Scientist: The site on this Povalibacter aldoketomutase is mostly helical, and it mixes charged side chains with nonpolar ones and glycines. A binder has to cover the nonpolar surface while compensating any polar groups it takes out of water. How does a nanobody manage both?

The target sequence is: MHLQYVSFNVPDVERSCDFYIGLLGMSRQGSIDLGNGITETLLGCESAVSAPGAGIILMHDANRDKPYERGNAFSRIIFNVPDIAGMIERLQAAGVRVVKPPTQVESQNLVYALVKDPDGFLVELLESRRR

The starting nanobody is: QVQLQESGGGLVQAGGSLRLSCAKSGRPVSPSVMGWFRQAPGKEREFVAAILRYSGSTNYADSVKGRFTILRDKGMNTAYLQMNSLEPEDTAVYYCAAIVPEPGGGGPETFWGQGTQVTVSS

A model of the two together, with the target as the first chain:
Amino acid sequence: MHLQYVSFNVPDVERSCDFYIGLLGMSRQGSIDLGNGITETLLGCESAVSAPGAGIILMHDANRDKPYERGNAFSRIIFNVPDIAGMIERLQAAGVRVVKPPTQVESQNLVYALVKDPDGFLVELLESRRR
Amino acid sequence: QVQLQESGGGLVQAGGSLRLSCAKSGRPVSPSVMGWFRQAPGKEREFVAAILRYSGSTNYADSVKGRFTILRDKGMNTAYLQMNSLEPEDTAVYYCAAIVPEPGGGGPETFWGQGTQVTVSS
């Protein structure tokens, strides 16, 4: 058993793709039409031939015009990234809000940062020592 | 390999206009972001404008908002910077930048042009 997808609603799929595909480097794996104006856009990280990692589903309702309520129970999504300083620089150049700049964890050999996606979801970037 | 080539820089009087162009060549993969930065003498390079591939959203530095417009072609292989109401403070070397996906699903990489000089005389 492995985690396949985490799904959340977005008002603008292309805006989310700018962040998750364009800036973070996820791949579009496909889309599914569920009917009644509802679609799923499937995003994955590295498309390994044998076993793709966990992904994200962007849910979109074409009939909805009101903002979604993010709530306060969901904390964040965490991505392991190879060059956190370079990624934060690119994110800032694209107008992404940086909540926490790259910060060394004192007792561990890792660096983390916090940013917001286009809809205000918190995203953690984590740089591990080695892959 | 990806190469960016700027053009359209030059000398212009205050209040005038210039249009910079940036052409991407090399790998046939479309950039996810194209943008412009500038560096005045004795200052650090600063962000000017960016345009995003999927939404077409644009972002501008406060100092140029309302005067500069970033544009792109449909393939995202050429970006333009329309600069209106130029001021002497806009004098700088202008650099094109692009974020391009890596083949095989590697993380995106940033590429830079060589820069083009813009000089605004009063």

Colleague: Every structure and outcome here comes from a computer model's assessment of the interface, and none is confirmed by experiment. Numbering runs sequentially along each chain and follows no antibody scheme.

In the nanobody's CDR2 loop, Leu52, Arg53, Tyr54 and Ser55 gather around target Asp18, while Asn59 hydrogen bonds to the backbone of target Ala94. Ser32 in CDR1 bonds to the backbone of target Gly22. In CDR3, Ile99 meets target Arg90, and Pro108 lies against target Leu23 and Gly25. Framework residues Phe37 and Phe47 cover target Ala93.

Scientist: What happens with Leu52 to Asn and Gly105 to Asn?

Colleague: That variant ranks far lower. Leu52 originally rests against target Asp18, while Gly105 has no lasting contact. The mutated nanobody cannot be placed reliably, so there are no new contacts to interpret, and neither mutation can be blamed alone.

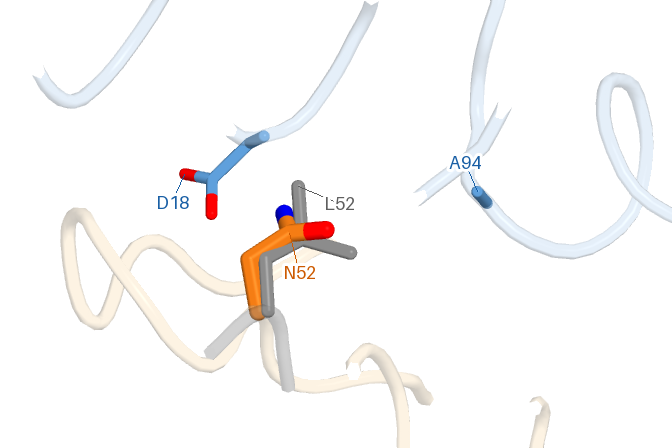
Leu52 to Asn near target Asp18 and Ala94, with the old side chain gray, the new one orange and target residues blue. These views use one predicted model apiece and draw its polar contacts as dashes; the discussion ignores those that don't recur across predictions.

Scientist: And Ser55 to Tyr with Pro108 to Ser?

Colleague: The pair is predicted to be strongly deleterious, and no dependable binding arrangement emerges. Ser55 normally touches target Glu14 and Arg15 and hydrogen bonds to Asp18. Tyrosine may crowd that spot, while removing proline may loosen CDR3 against target Leu23 and Gly25.

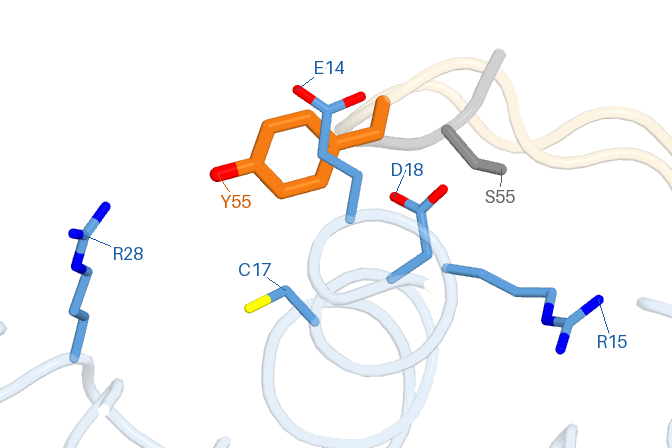
Ser55 to Tyr among target Glu14, Arg15, Cys17, Asp18 and Arg28.

Scientist: What about Leu52 to Asn with Ser55 to Asn?

Colleague: This is expected to reduce affinity sharply. Both original residues contact target Asp18, and the variant's placement is uncertain. Asparagine can donate hydrogen bonds, but offering donors near a carboxylate is apparently not enough.

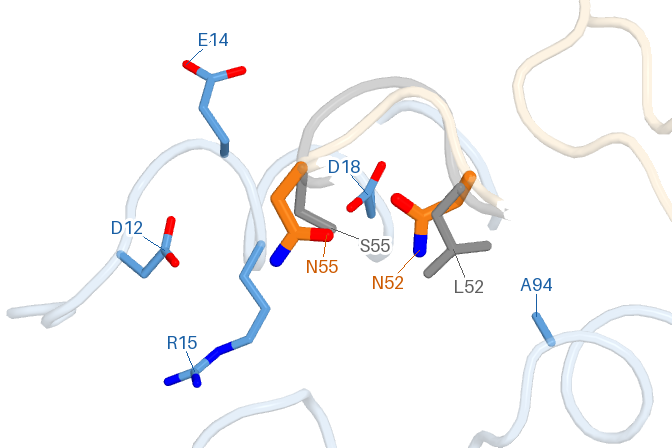
Ser55 to Asn and Leu52 to Asn, laid onto the earlier design's pose near target Glu14, Arg15, Asp18 and Ala94.

Scientist: How does Asn59 to Gln fare?

Colleague: The modelled interaction gets weaker. Gln59 touches target Gly95 in place of bonding to the Ala94 backbone, and binder Phe37 loses target Ala93. The amide is the same, so the extra methylene probably carries it out of position. The starting nanobody remains the best design so far.

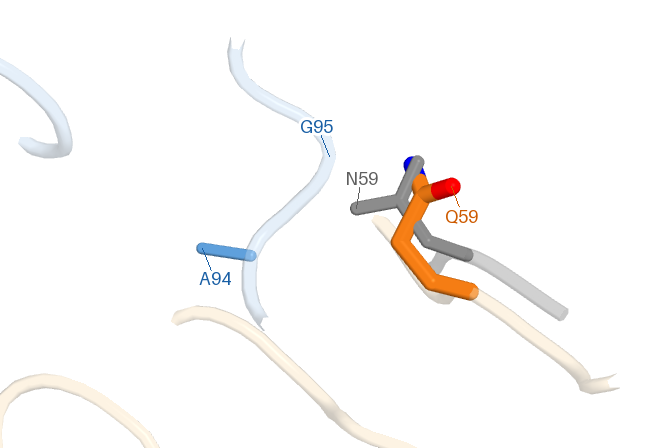
Asn59 to Gln beside target Ala94 and Gly95.

Scientist: What does Glu102 to Arg do?

Colleague: It is predicted to be beneficial, and it is carried forward. Neither side chain at this CDR3 position makes a persistent target contact, so direct contacts do not explain the gain. The charge reversal might affect loop shape or longer-range electrostatics.

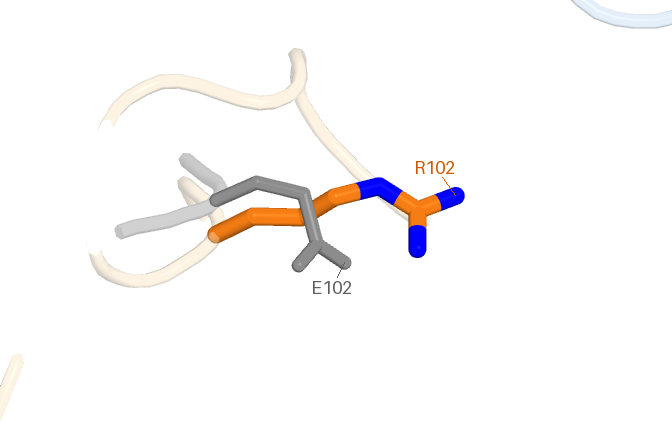
Glu102 to Arg, with no target residue close enough to be drawn.

Scientist: On that background, what about Tyr54 to Leu and Gly56 to Arg?

Colleague: Together they are predicted to be neutral, and they are not kept. Leu54 retains tyrosine's contacts with target Glu14, Cys17 and Asp18, including the backbone hydrogen bond, but misses Ile21. Position 56 only grazes target Asp18 either way. Binder Val33 gains target Leu23, while Arg53 loses its backbone bond to target Asp18, so gains and losses may cancel.

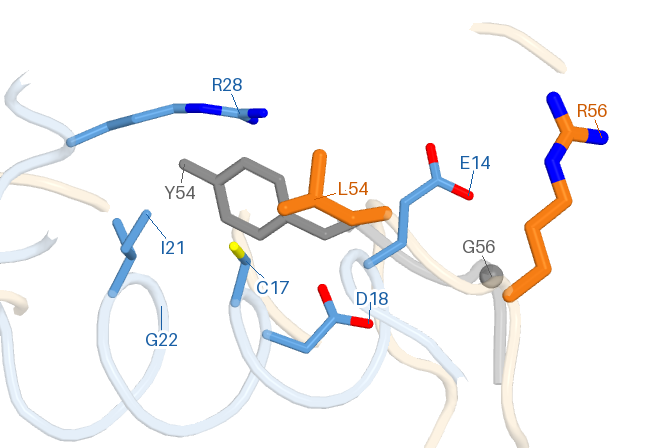
Tyr54 to Leu and Gly56 to Arg near target Glu14, Cys17, Asp18 and Ile21.

Scientist: Suppose Tyr54 to Leu comes with Pro108 to Asp.

Colleague: That ranks far below the best design so far, with no trustworthy placement. In the Arg102 design, Pro108 lies against target Gly25 and Arg90, and its backbone bonds to Arg90. Since Leu54 is tolerated alongside Arg56, suspicion falls on Asp108, though it is not isolated. A nearby arginine does not guarantee that an acid can replace a rigid, nonpolar ring.

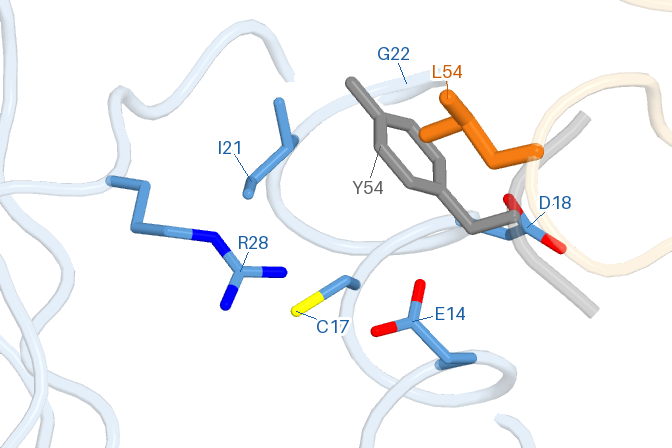
Tyr54 to Leu facing target Glu14, Cys17, Asp18 and Ile21.

Scientist: What comes of Leu52 to Phe with Ile99 to Val?

Colleague: The pair is expected to enhance affinity, and both mutations enter the best design so far. Phe52 keeps target Asp18 and reaches Ala94, while Val99 keeps target Arg90 and adds Leu23. Elsewhere, binder Val33 meets target Leu23, and Trp112 hydrogen bonds to target Glu89. Asn59 shifts its bond from target Ala94 to Gly95, and Arg53 loses its bond to target Asp18. Broader nonpolar contact may explain the gain, but the credit cannot be divided.

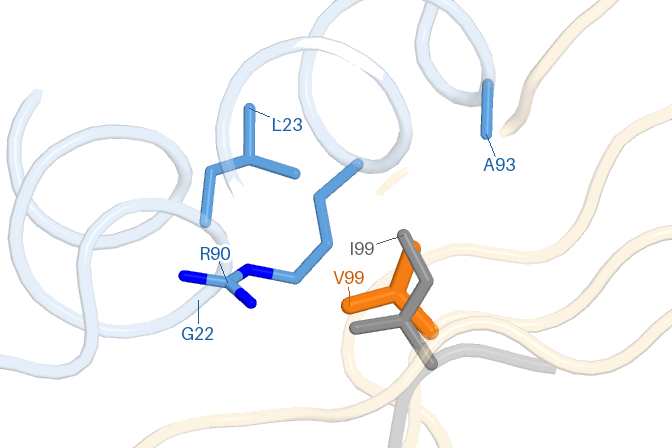
Ile99 to Val near target Gly22, Leu23, Arg90 and Ala93.

Scientist: And Gly104 to Ser?

Colleague: It is predicted to be harmless but brings no gain, so glycine stays. Neither residue engages the target consistently from this part of CDR3.

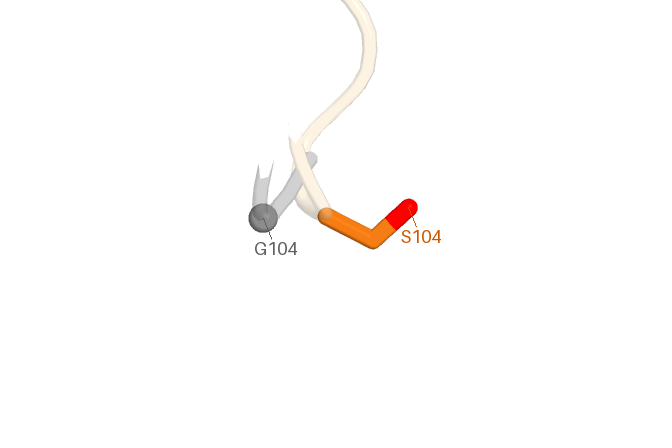
Gly104 to Ser, with no target residue near enough to appear.

Scientist: How about Tyr54 to Phe with Ser55 to Arg?

Colleague: That combination is predicted to be harmful. Phe54 preserves tyrosine's contacts, and Asn59 returns to target Ala94. Arg55 gains a salt bridge to target Asp12 and keeps the backbone bond to Asp18, but serine's side-chain bond to Asp18 disappears. My inference is that the salt bridge does not repay that loss, although the missing tyrosine hydroxyl could also matter.

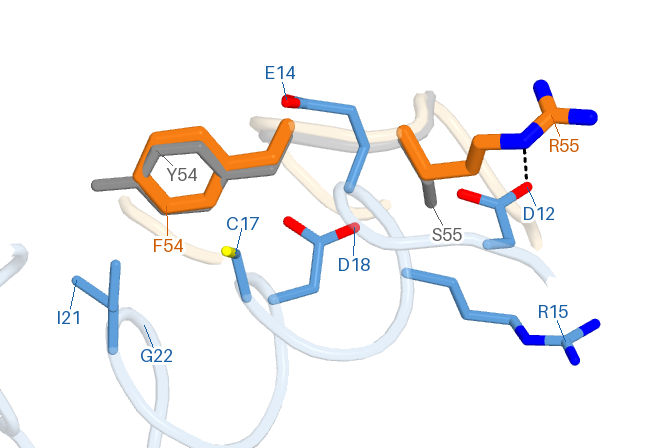
Tyr54 to Phe and Ser55 to Arg near target Asp12, Glu14, Arg15, Asp18 and Ile21.

Scientist: What happens with Val33 to Ala and Phe52 to Leu?

Colleague: The modelled interaction gets stronger, making this the best design so far. Ala33 only brushes target Leu23 and Ala94, which valine contacts fully. Leu52 keeps target Asp18 but gives up Ala94, and Asn59 moves its bond from target Gly95 back to Ala94. Less bulk may let the surfaces settle together better, though either mutation could be responsible.

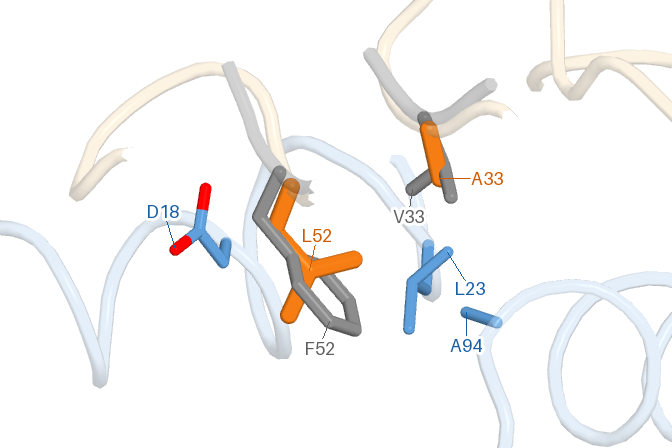
Phe52 to Leu and Val33 to Ala beside target Asp18, Leu23 and Ala94.

Scientist: What about Ala50 to Val with Tyr54 to His?

Colleague: The variant ranks much lower. Ala50 sits against target Ala94, whereas Val50 only skims Ala93 and Ala94. His54 keeps tyrosine's other contacts but loses target Ile21. Binder Asn59 loses its bond to target Ala94, Val99 loses target Leu23, and Phe47 slips from target Gly95 to Ala93. Such scattered changes suggest a shifted interface, perhaps because branched valine needs more room, but histidine may contribute.

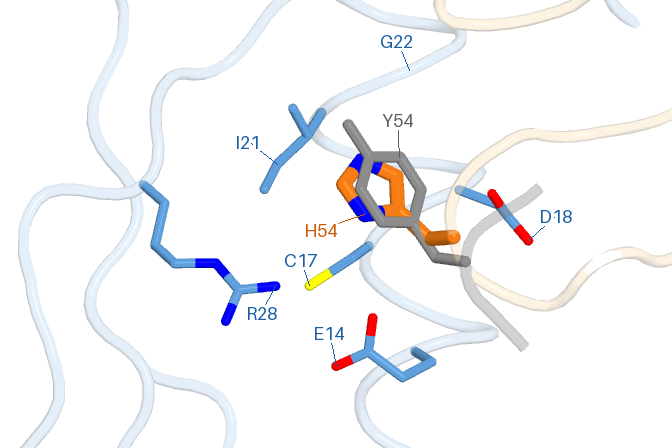
Tyr54 to His near target Glu14, Cys17, Asp18 and Ile21.

Scientist: And Val100 to Gly with Pro108 to Val?

Colleague: They are expected to reduce affinity. Position 100 has no stable contact before or after. Val108 keeps proline's interactions with target Arg90 but loses Gly25. Binder Trp112 loses its bond to target Glu89, and Arg102 comes near target Arg90, where like charges may repel. Adding glycine and removing proline could both make CDR3 less ordered.

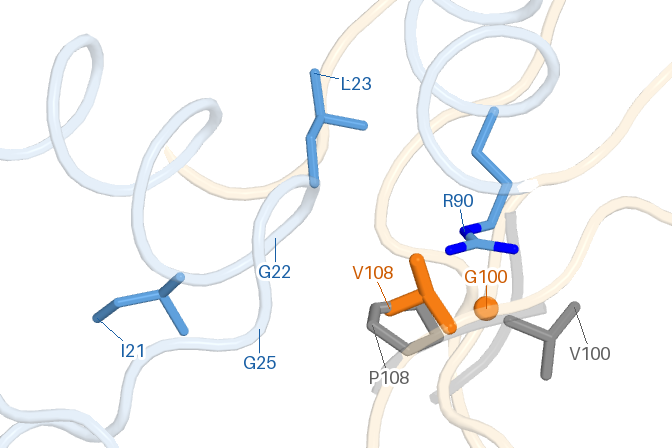
Pro108 to Val and Val100 to Gly with target Leu23, Gly25 and Arg90.

Scientist: What is the effect of Leu52 to Ile with Thr110 to Lys?

Colleague: The modelled interaction gets far weaker, and the complex is too uncertain to read. Beforehand, Leu52 contacts target Asp18 and Thr110 contacts target Glu89. Lysine might seem to suit that glutamate, but its length, or isoleucine's branching near the backbone, could spoil the fit.

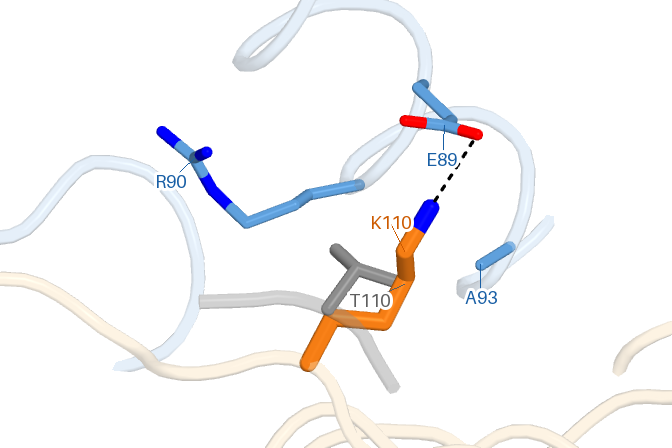
Thr110 to Lys near target Glu89, Arg90 and Ala93.

Scientist: And Leu52 to Tyr alone?

Colleague: It is predicted to be neutral, so leucine stays. Tyr52 keeps target Asp18, reaches Ala94 and hydrogen bonds to its backbone, while Asn59 switches to target Gly95. Binder Trp112 gains target Ala93, but Ala50 loses target Ala94 and Thr110 loses target Glu89. The ring appears to trade one set of contacts for another.

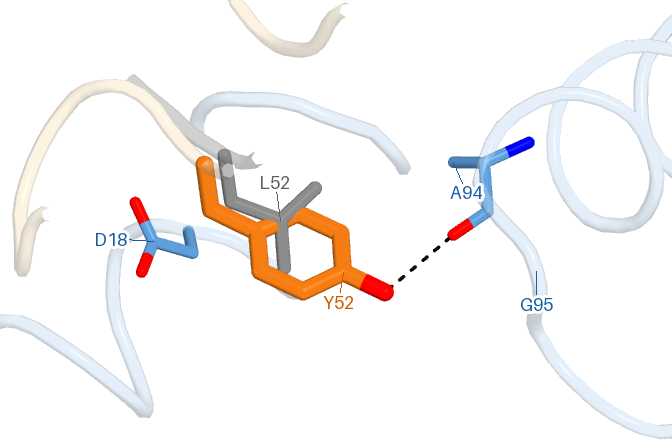
Leu52 to Tyr beside target Asp18, Ala94 and Gly95.

Scientist: Which design is best overall?

Colleague: The one carrying Val33 to Ala, Ile99 to Val and Glu102 to Arg, with position 52 back at leucine. It ranks far higher than the start, and its interface is predicted with confidence.

Its sequence is: QVQLQESGGGLVQAGGSLRLSCAKSGRPVSPSAMGWFRQAPGKEREFVAAILRYSGSTNYADSVKGRFTILRDKGMNTAYLQMNSLEPEDTAVYYCAAVVPRPGGGGPETFWGQGTQVTVSS

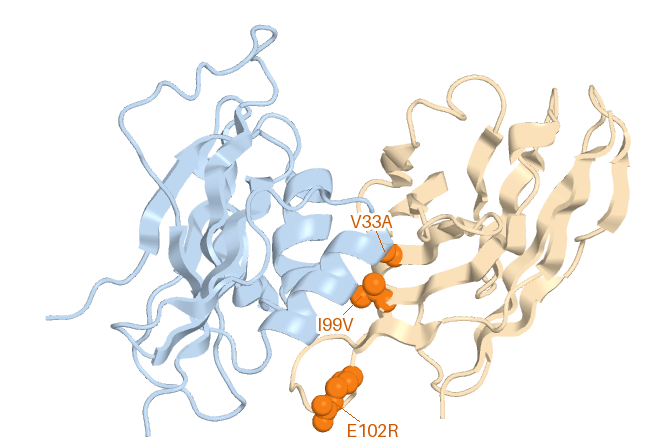
The whole final complex, with the target pale blue, the binder pale orange and side chains that differ from the start as orange spheres.

Scientist: So what does this target want from a binder?

Colleague: The predictions favor a CDR2 that surrounds target Asp18, with backbone hydrogen bonds from positions 53 to 55 and a small hydroxyl side chain at 55. Tyr54 extends that patch to target Ile21, though leucine is tolerated in one pairing. Position 52 accepts leucine or an aromatic ring. Around target Ala94, they favor small residues at binder positions 33 and 50, and the short amide of Asn59.

In CDR3, they favor compact, nonpolar Val99 against target Leu23 and Arg90, Pro108 against target Gly25 and Arg90, and arginine over glutamate at 102. Binder Thr110 and Trp112 engage target Glu89.

They argue against lengthening Asn59. Less certainly, because the mutations come in pairs, they also argue against replacing Ser55 or Pro108, or introducing asparagine or isoleucine at 52, valine at 50, histidine at 54 or lysine at 110. At this site, they tend to favor fit and preserved hydrogen bonds over added bulk or an inviting opposite charge.